# Substitutions in a minibinder against a PIN family toxin

The target is a putative toxin-antitoxin system toxin component of the PIN family, from a species of Algoriphagus.

Target sequence: MVPPKFRVILDTNIWLSLLIRGGFPAIFELVEAKQIQILLSIELLDEFLEVAGRPKFQKYFSTTDRDSFLRFLLQKGELVNVNTKPSDCRDSKDNFLLGLAEDGKATHLLTGDHDLLVLNPFRETKILQISDFLKEFE

Starting minibinder: SSFITKILKFFAKIQKAAKKSDDDDSDEELREALRQLGRDSDPDDPEEALEELEELVEEFIKAKSKKNNADLAKIKEEIIDVIIELLEFFPQ

Predicted starting complex, target first:
Amino acid sequence: MVPPKFRVILDTNIWLSLLIRGGFPAIFELVEAKQIQILLSIELLDEFLEVAGRPKFQKYFSTTDRDSFLRFLLQKGELVNVNTKPSDCRDSKDNFLLGLAEDGKATHLLTGDHDLLVLNPFRETKILQISDFLKEFE
Amino acid sequence: SSFITKILKFFAKIQKAAKKSDDDDSDEELREALRQLGRDSDPDDPEEALEELEELVEEFIKAKSKKNNADLAKIKEEIIDVIIELLEFFPQ
């Protein structure tokens, strides 16, 4: 089997946006077609679980919706052991994403966060908005 | 929490072991990760889920030694189900 060309990190806000809109046709389809490999880390999953549990999000999705999305991530994602600890991002909470990008050999880090976007490219990783990445498949 | 982190580290070892040939070191790493998870749990809280996870790990190791990829995939899905149950027991 040919490995996926794109190794992709989605930041927590993108995960929440996909979950809130009830579907991920472009991303889900690309993962099922094995055109992209989603990369995960313990830090990223911990952040998602913490943020998704906040009261302000409870009106947007059920616990069943969250668990189905988490099941998808665990089934399809690659959980990377991150040891690299960069300090390149001004917001220190986002540096774990750069560590994941390096240790996971990510091709893309997808985010709307300006503090990350200004670092594009981070070594071998492109840092883009998800809309710009998805143009590759239109 | 520390327990949620240990659950996720355990699952990372399952994913790694599913990609490798039979390896005594990886089998023992899985068992040790599960023992660590059991030591950190409340004795009255997810005991049935942890017992089920223990059985699934031994089935996973057996399927790995037989290079039975269909069984490995099935057992991995069952492990995911138990992990989600454990994560719901420890809400954020």

Every structure and every effect on binding described here is predicted by computation, not measured.

## Step 1: Ala12Tyr

Where Ala12Tyr is made, the binder's predicted affinity climbs. Ala12, on the binder's first helix, packs against Leu79 in a target loop. Tyrosine keeps that contact and reaches the target's Asn81 as well. A broad ring with a polar tip suits a surface that is part hydrocarbon and part amide, and the extra coverage probably explains the gain.

Nearby, the binder's Gln15 settles against Leu79 but gives up hydrogen bonds to the backbone of the target's Leu74 and Gly77. The salt bridge from binder Lys19 to target Glu78 also goes. Even with those losses, the Tyr12 design becomes the current lead.

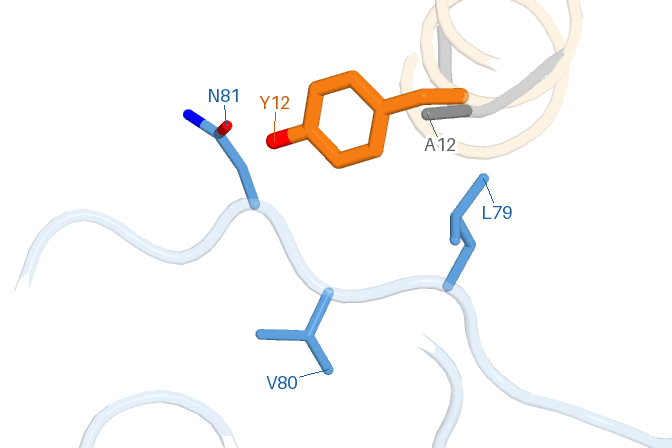
Ala12Tyr beside the target's Leu79, Val80 and Asn81, with the old side chain in gray, the new one in orange and target residues in blue. Throughout, dashed lines are the polar contacts of just the one model drawn; the discussion ignores those that don't recur across predictions.

## Step 2: Phe11Val

Variant Phe11Val behaves in the model as a compromised binder. Phe11, also on the first helix, lies against the target's Leu74, whereas the shorter valine contacts Leu79 instead. The binder's Gln15 regains its hydrogen bonds to the backbone of Leu74 and Gly77 and stops packing on Leu79. Those bonds do not rescue the design. Valine probably fills too little of this hydrophobic space, and its branched side chain is less comfortable in a helix. Phe11 stays.

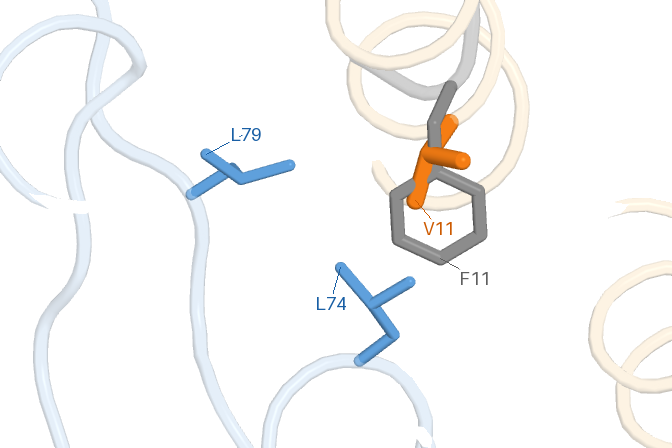
Phe11Val with the target's Leu74 and Leu79.

## Step 3: Lys9Thr

The Lys9Thr variant is predicted to bind about as well as the current lead. Lys9, on the first helix, rests against the target's Ile42, as the hydrocarbon stem of a lysine readily can. Threonine only grazes Ile42. Since so much of the contact can go without a clear penalty, it seems to contribute little. The substitution is not carried forward.

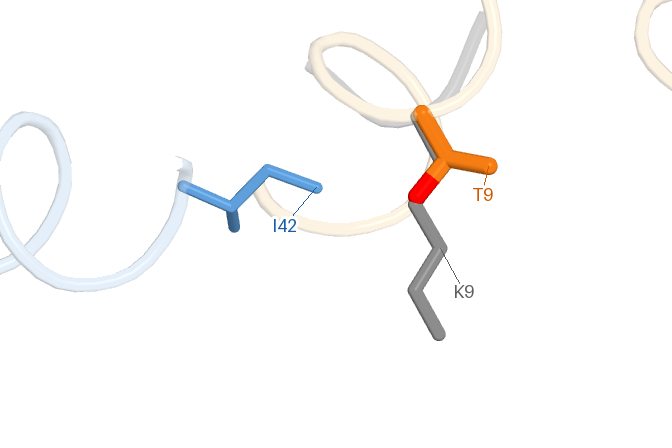
Lys9Thr next to the target's Ile42.

## Step 4: Lys9Trp, Gln15Phe and Ile84Gln

Where Lys9Trp, Gln15Phe and Ile84Gln are made together, predicted affinity falls steeply. The variant cannot be placed reliably on the target, so we can reason only from the old contacts. Lys9 touches the target's Ile42, and Gln15 hydrogen-bonds to the backbone of the target's Leu79. Ile84, on the binder's fourth helix, packs against the target's Asp67 and Arg71.

Phenylalanine cannot make the glutamine's hydrogen bond, glutamine is a polar replacement for a packed isoleucine, and tryptophan adds considerable bulk. Any of these could do harm, and this step cannot separate them. None is kept.

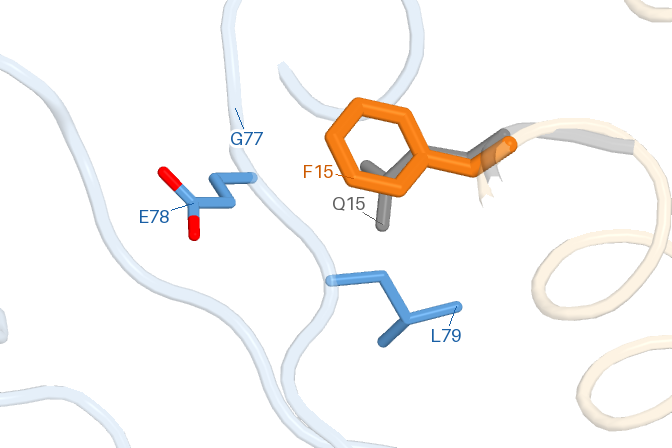
Gln15Phe near the target's Gly77, Glu78 and Leu79, with the variant laid onto the earlier design's pose.

## Step 5: Thr5Lys, Lys9Arg and Phe11Met

The variant combining Thr5Lys, Lys9Arg and Phe11Met behaves computationally as a binder roughly equivalent to the current lead. On the first helix, Thr5 hydrogen-bonds to the target's Asp46. Lysine trades that bond for packing on Ile42 and Asp46, without forming a salt bridge. Arg9 lies on Ile42 as Lys9 does. Elsewhere, the binder's Gln15 and Gln92 gain hydrogen bonds to the target's Gly77 backbone and Asp46, respectively.

Met11, like Val11, contacts the target's Leu79 in place of Leu74, so that shift need not be costly in itself. Methionine's greater length may serve better than valine's, or the other substitutions may offset a loss. The current lead stands.

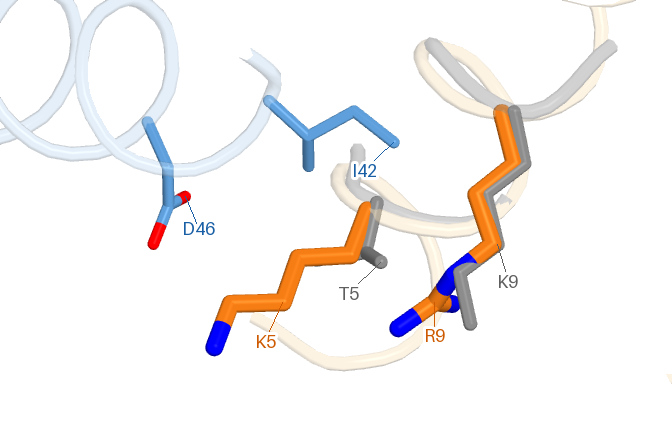
Thr5Lys and Lys9Arg with the target's Ile42 and Asp46.

## Step 6: Lys9Arg

The Lys9Arg variant shows no real difference from the current lead in predicted binding. Arginine preserves the positive charge and the long stem, and it packs on the target's Ile42 just as lysine does. Its guanidinium group finds no new partner. This near-neutral exchange is unlikely to have been hiding a large effect in step 5, and Lys9 is retained.

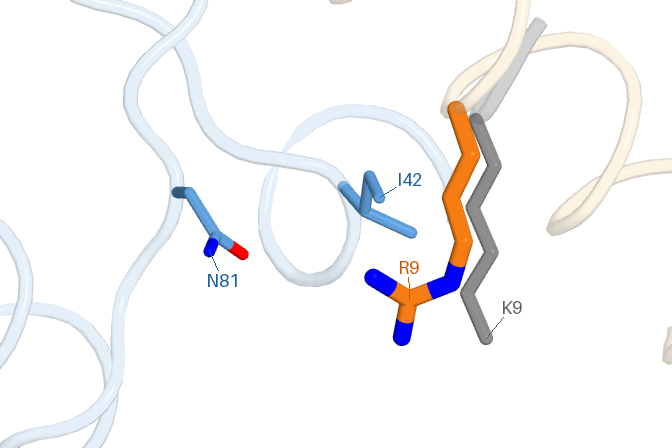
Lys9Arg with the target's Ile42 and Asn81.

## Step 7: Ile4Lys, Lys9Tyr and Ile80Tyr

Where Ile4Lys, Lys9Tyr and Ile80Tyr are introduced, modelled affinity drops sharply. No dependable binding arrangement emerges. In the current lead, the binder's Ile4 only brushes the target's Asp46 and Leu49, and Lys9 lies on Ile42. Ile80, on the fourth helix, nestles among the target's Arg71, Leu74 and Gln75.

A tyrosine could well be too large for that last site. However, a new charge at position 4 or a ring at position 9 could also disturb the binder, so the cause remains open. All three are set aside.

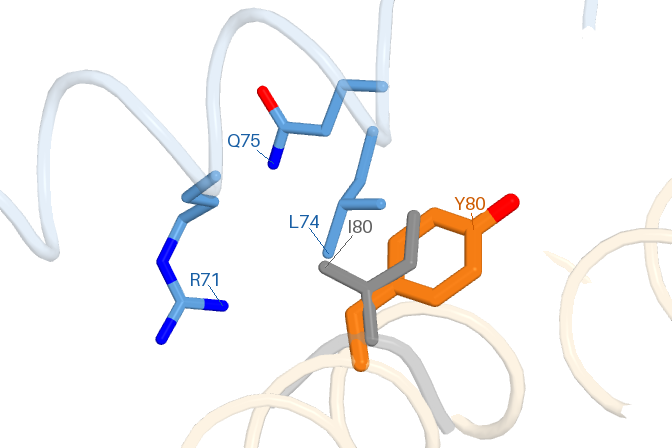
Ile80Tyr with the target's Arg71, Leu74 and Gln75.

## Step 8: Leu8Glu

Variant Leu8Glu behaves in the prediction as a severely compromised binder. Leu8 extends from the first helix onto a hydrophobic patch formed by the target's Ile42 and Leu45. Glutamate still touches Ile42, but it loses Leu45 and brings a negative charge close to the target's Asp46. The binder's Thr5 also loses its hydrogen bond to Asp46, while Lys19 recovers its salt bridge with the target's Glu78.

The likely penalty is twofold: hydrophobic packing is sacrificed, and a carboxylate is placed beside another that repels it. Leu8 stays.

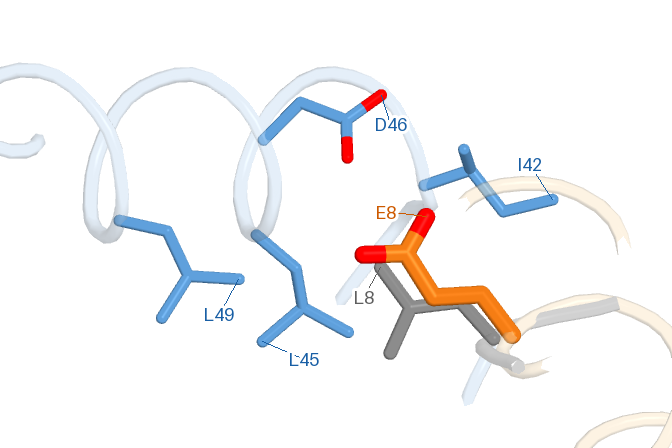
Leu8Glu among the target's Ile42, Leu45, Asp46 and Leu49.

## Step 9: Ile80Leu

The Ile80Leu variant is predicted to be a much weaker binder than the current lead. Leucine packs on the same target residues as isoleucine: Arg71, Leu74 and Gln75. The binder's Glu77 even gains a salt bridge to Arg71, although Gln15 stops packing on the target's Leu79.

These contacts do not explain so large a loss. The two side chains differ only in where they branch, so the site may be sensitive to exact shape. That would also fit the result with Tyr80, without proving that tyrosine caused it. Ile80 is retained.

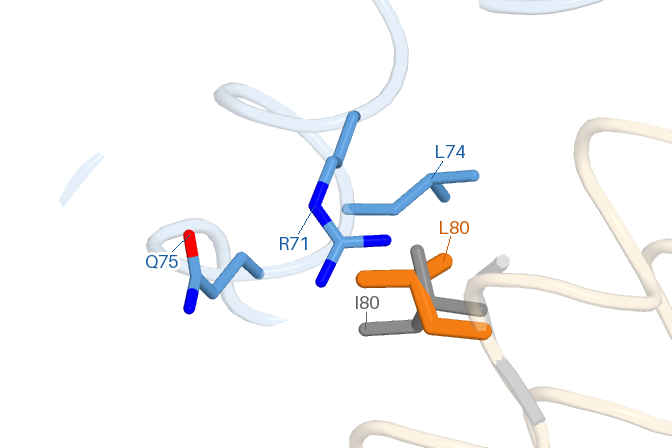
Ile80Leu against the target's Arg71, Leu74 and Gln75.

## Step 10: Gln15Met

Where Gln15Met is made, computed affinity slips. Gln15, on the first helix, both packs on the target's Leu79 and hydrogen-bonds to its backbone. Methionine is similar in length but has no amide, and it makes no lasting contact with the target. An exposed loop backbone offers polar groups to pair with, so the hydrogen bond probably holds the glutamine in place. Phe15 in step 4 lacks the same ability. Gln15 stays.

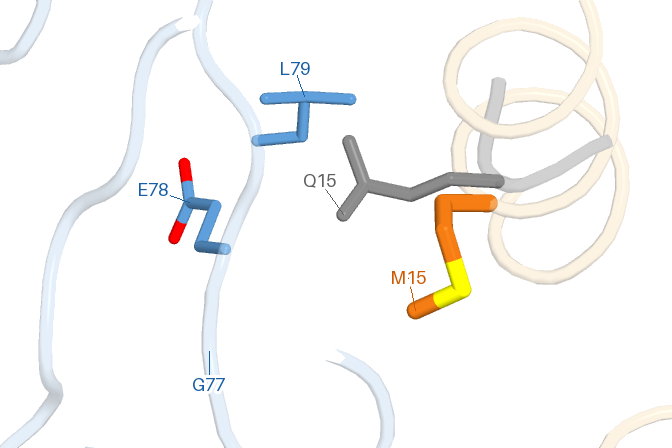
Gln15Met beside the target's Gly77, Glu78 and Leu79.

## Step 11: Lys9Pro

Variant Lys9Pro behaves in the model as a binder on a par with the current lead. Proline still packs on the target's Ile42. The binder's Thr5 loses its hydrogen bond to the target's Asp46, and the salt bridge between binder Lys19 and target Glu78 returns.

Proline usually strains a helix because it cannot donate a backbone hydrogen bond, so I would be cautious about this tolerance. Still, together with threonine and arginine, it suggests that the target asks little of position 9. The substitution is not adopted.

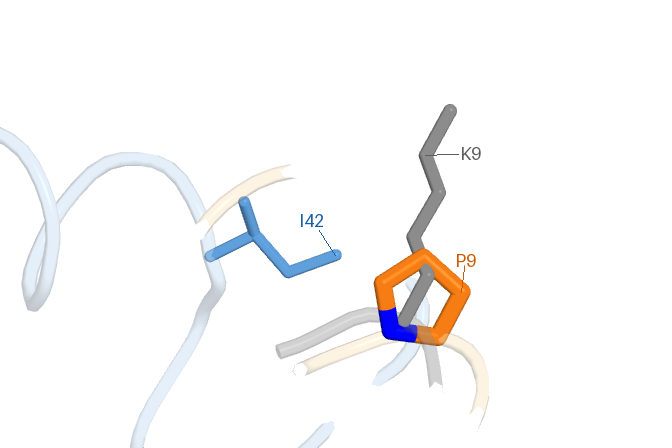
Lys9Pro next to the target's Ile42.

## Step 12: Glu77Asn

The Glu77Asn variant is predicted to be a stronger binder than the current lead. The binder's Glu77, on the fourth helix, packs on the target's Gln75 and hydrogen-bonds to it. Asparagine keeps only the packing, and the hydrogen bond from binder Thr5 to target Asp46 disappears too.

The contacts give no evident reason for the gain. One possibility is that a short, neutral side chain costs less to strip of water than a carboxylate. The design with Tyr12 and Asn77 becomes the current lead.

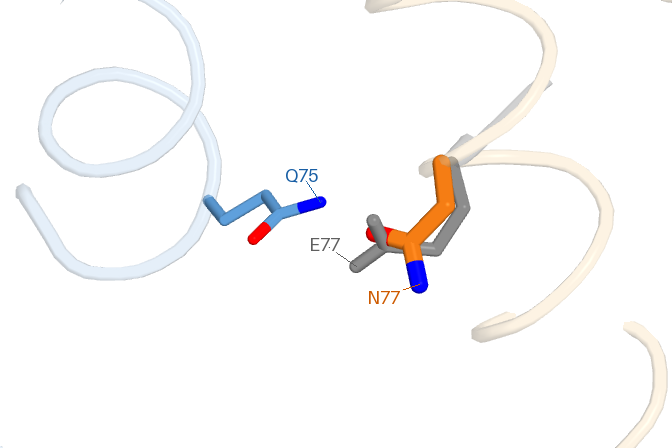
Glu77Asn beside the target's Gln75.

## Step 13: Leu8Ala, Lys76Leu and Glu88Gly

Where Leu8Ala, Lys76Leu and Glu88Gly are combined, predicted affinity declines heavily. Ala8 still touches the target's Ile42 but no longer reaches Leu45. On the fourth helix, Lys76 makes only glancing contact with the target's Leu74 and Gln75, and Glu88 sits near the like-charged Asp67. Neither replacement holds a contact with the target.

The binder's Gln15 exchanges its packing on the target's Glu78 and Leu79 for a hydrogen bond to the Gly77 backbone, and binder Leu87 picks up target Leu49. Losing Leu45 echoes step 8 and makes Leu8Ala a reasonable suspect, but glycine could also loosen the fourth helix. None of the three is kept.

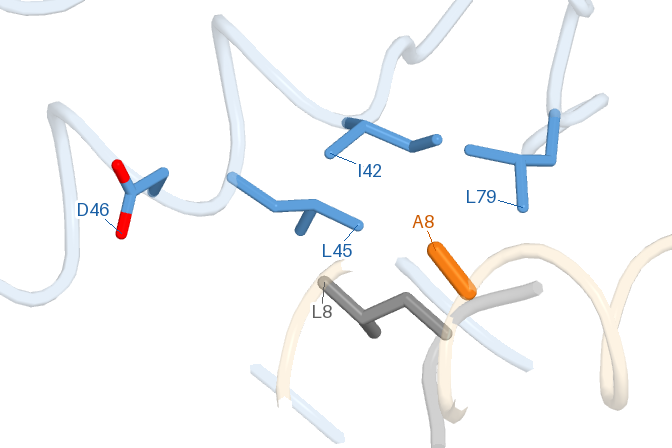
Leu8Ala with the target's Ile42, Leu45, Asp46 and Leu79.

## Step 14: Thr5Arg, Glu88Ser and Pro91Leu

The variant carrying Thr5Arg, Glu88Ser and Pro91Leu behaves computationally as an improved binder. In the current lead, Thr5 scarcely meets the target's Ile42 and Asp46. Arginine packs on both and forms a salt bridge with Asp46, which Lys5 did not do in step 5.

On the fourth helix, Ser88 removes the negative charge near the target's Asp67 and hydrogen-bonds to both Asp67 and Arg66. Pro91 has no persistent contact, whereas leucine packs on the target's Leu49 and Arg66. The binder's Ile84 loses its contact with the target's Arg71.

Each substitution makes chemical sense, but none is tested alone, so the gain belongs to the set. All three enter the current lead.

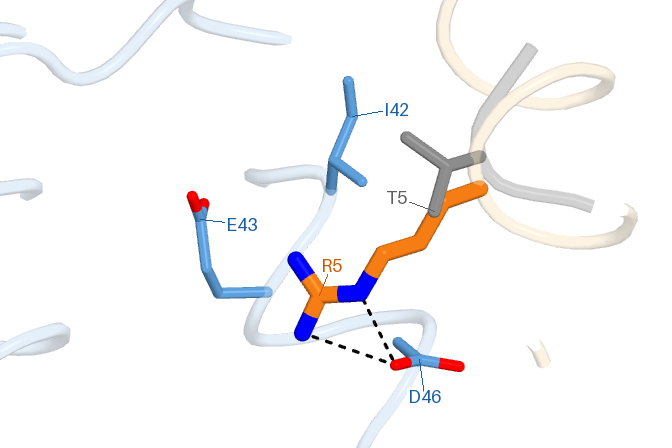
Thr5Arg with the target's Ile42, Glu43 and Asp46.

## Step 15: Ile83Val

The Ile83Val variant is essentially no different from the current lead in predicted binding. Both side chains, on the fourth helix, make only marginal contact with the target's Leu74, so trimming one carbon probably removes little that matters. The binder's Asn77 gains a hydrogen bond to the target's Gln75, and Ile84 returns to the target's Arg71, with no clear benefit. Ile83 stays.

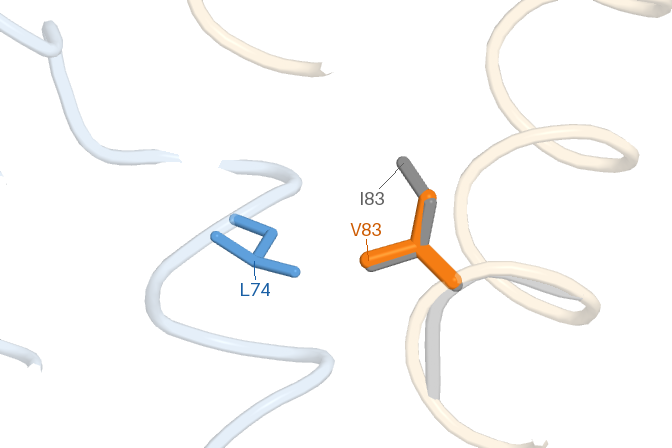
Ile83Val near the target's Leu74.

## Step 16: Phe11Tyr, Ile83Ala and Leu91Phe

Where Phe11Tyr, Ile83Ala and Leu91Phe are made together, modelled affinity slips. Tyr11 keeps the packing on the target's Leu74 and adds a hydrogen bond to its backbone. Ala83 loses the faint contact with Leu74. Phe91 retains the target's Leu49 and Arg66 and spreads onto Ala52 and Gly53. The binder's Asn77 and Ile84 gain the same contacts as in step 15.

The richer set of contacts does not account for the decline. Alanine might weaken the binder's own packing, or either new ring might fit with some strain, but the effects cannot be separated. The current lead is unchanged.

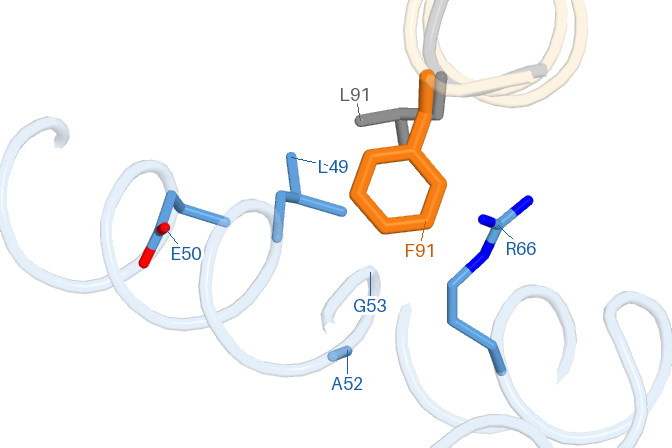
Leu91Phe with the target's Leu49, Glu50, Ala52, Gly53 and Arg66.

## The final design

The best design overall is the one from step 14, carrying Thr5Arg, Ala12Tyr, Glu77Asn, Glu88Ser and Pro91Leu. It is predicted to bind far better than the starting minibinder, and its interface is modelled with confidence.

Final sequence: SSFIRKILKFFYKIQKAAKKSDDDDSDEELREALRQLGRDSDPDDPEEALEELEELVEEFIKAKSKKNNADLAKIKNEIIDVIIELLSFFLQ

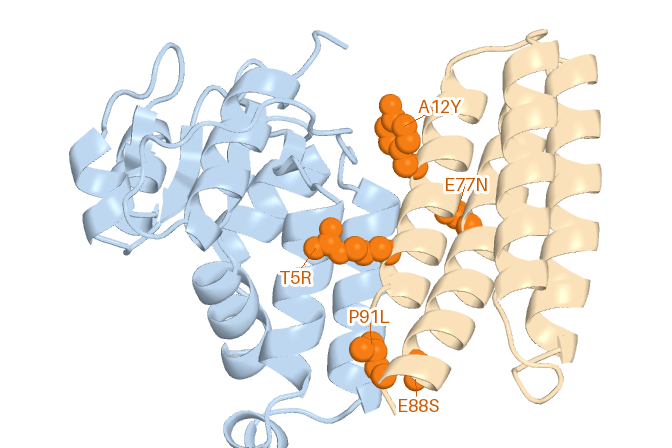
The whole final complex, with the target in pale blue, the binder in pale orange and side chains that differ from the start as orange spheres.

## What this target wants from a binder

The predictions favor well-fitted hydrophobic side chains on the binder's first and fourth helices. Leu8 covers the target's Ile42 and Leu45, and Phe11 rests on Leu74. Ile80 sits among the target's Arg71, Leu74 and Gln75, where even leucine is a poor substitute. Against the target's loop, the preference is for tyrosine at binder position 12, spanning Leu79 and Asn81, and glutamine at 15, bonded to the Leu79 backbone.

Around these anchors, neutral asparagine is favored over glutamate at binder position 77. Arg5, Ser88 and Leu91 are favored as a group, supplying a positive charge for the target's Asp46, a small polar partner for Arg66 and Asp67, and hydrophobic cover for Leu49. The binder's Asp81 pairs with the target's Arg71, and binder Ile84 packs on target Asp67 and Leu70, though neither binder position is tested alone. Position 9 accepts several side chains, with large rings seen only in poorly faring combinations, and position 83 tolerates valine.

The predictions argue against an acid at binder position 8, a small branched residue at 11, a nonpolar residue at 15 and a change of shape at 80. They also caution against judging a design by added contacts alone, since several variants gain hydrogen bonds or salt bridges while losing predicted affinity.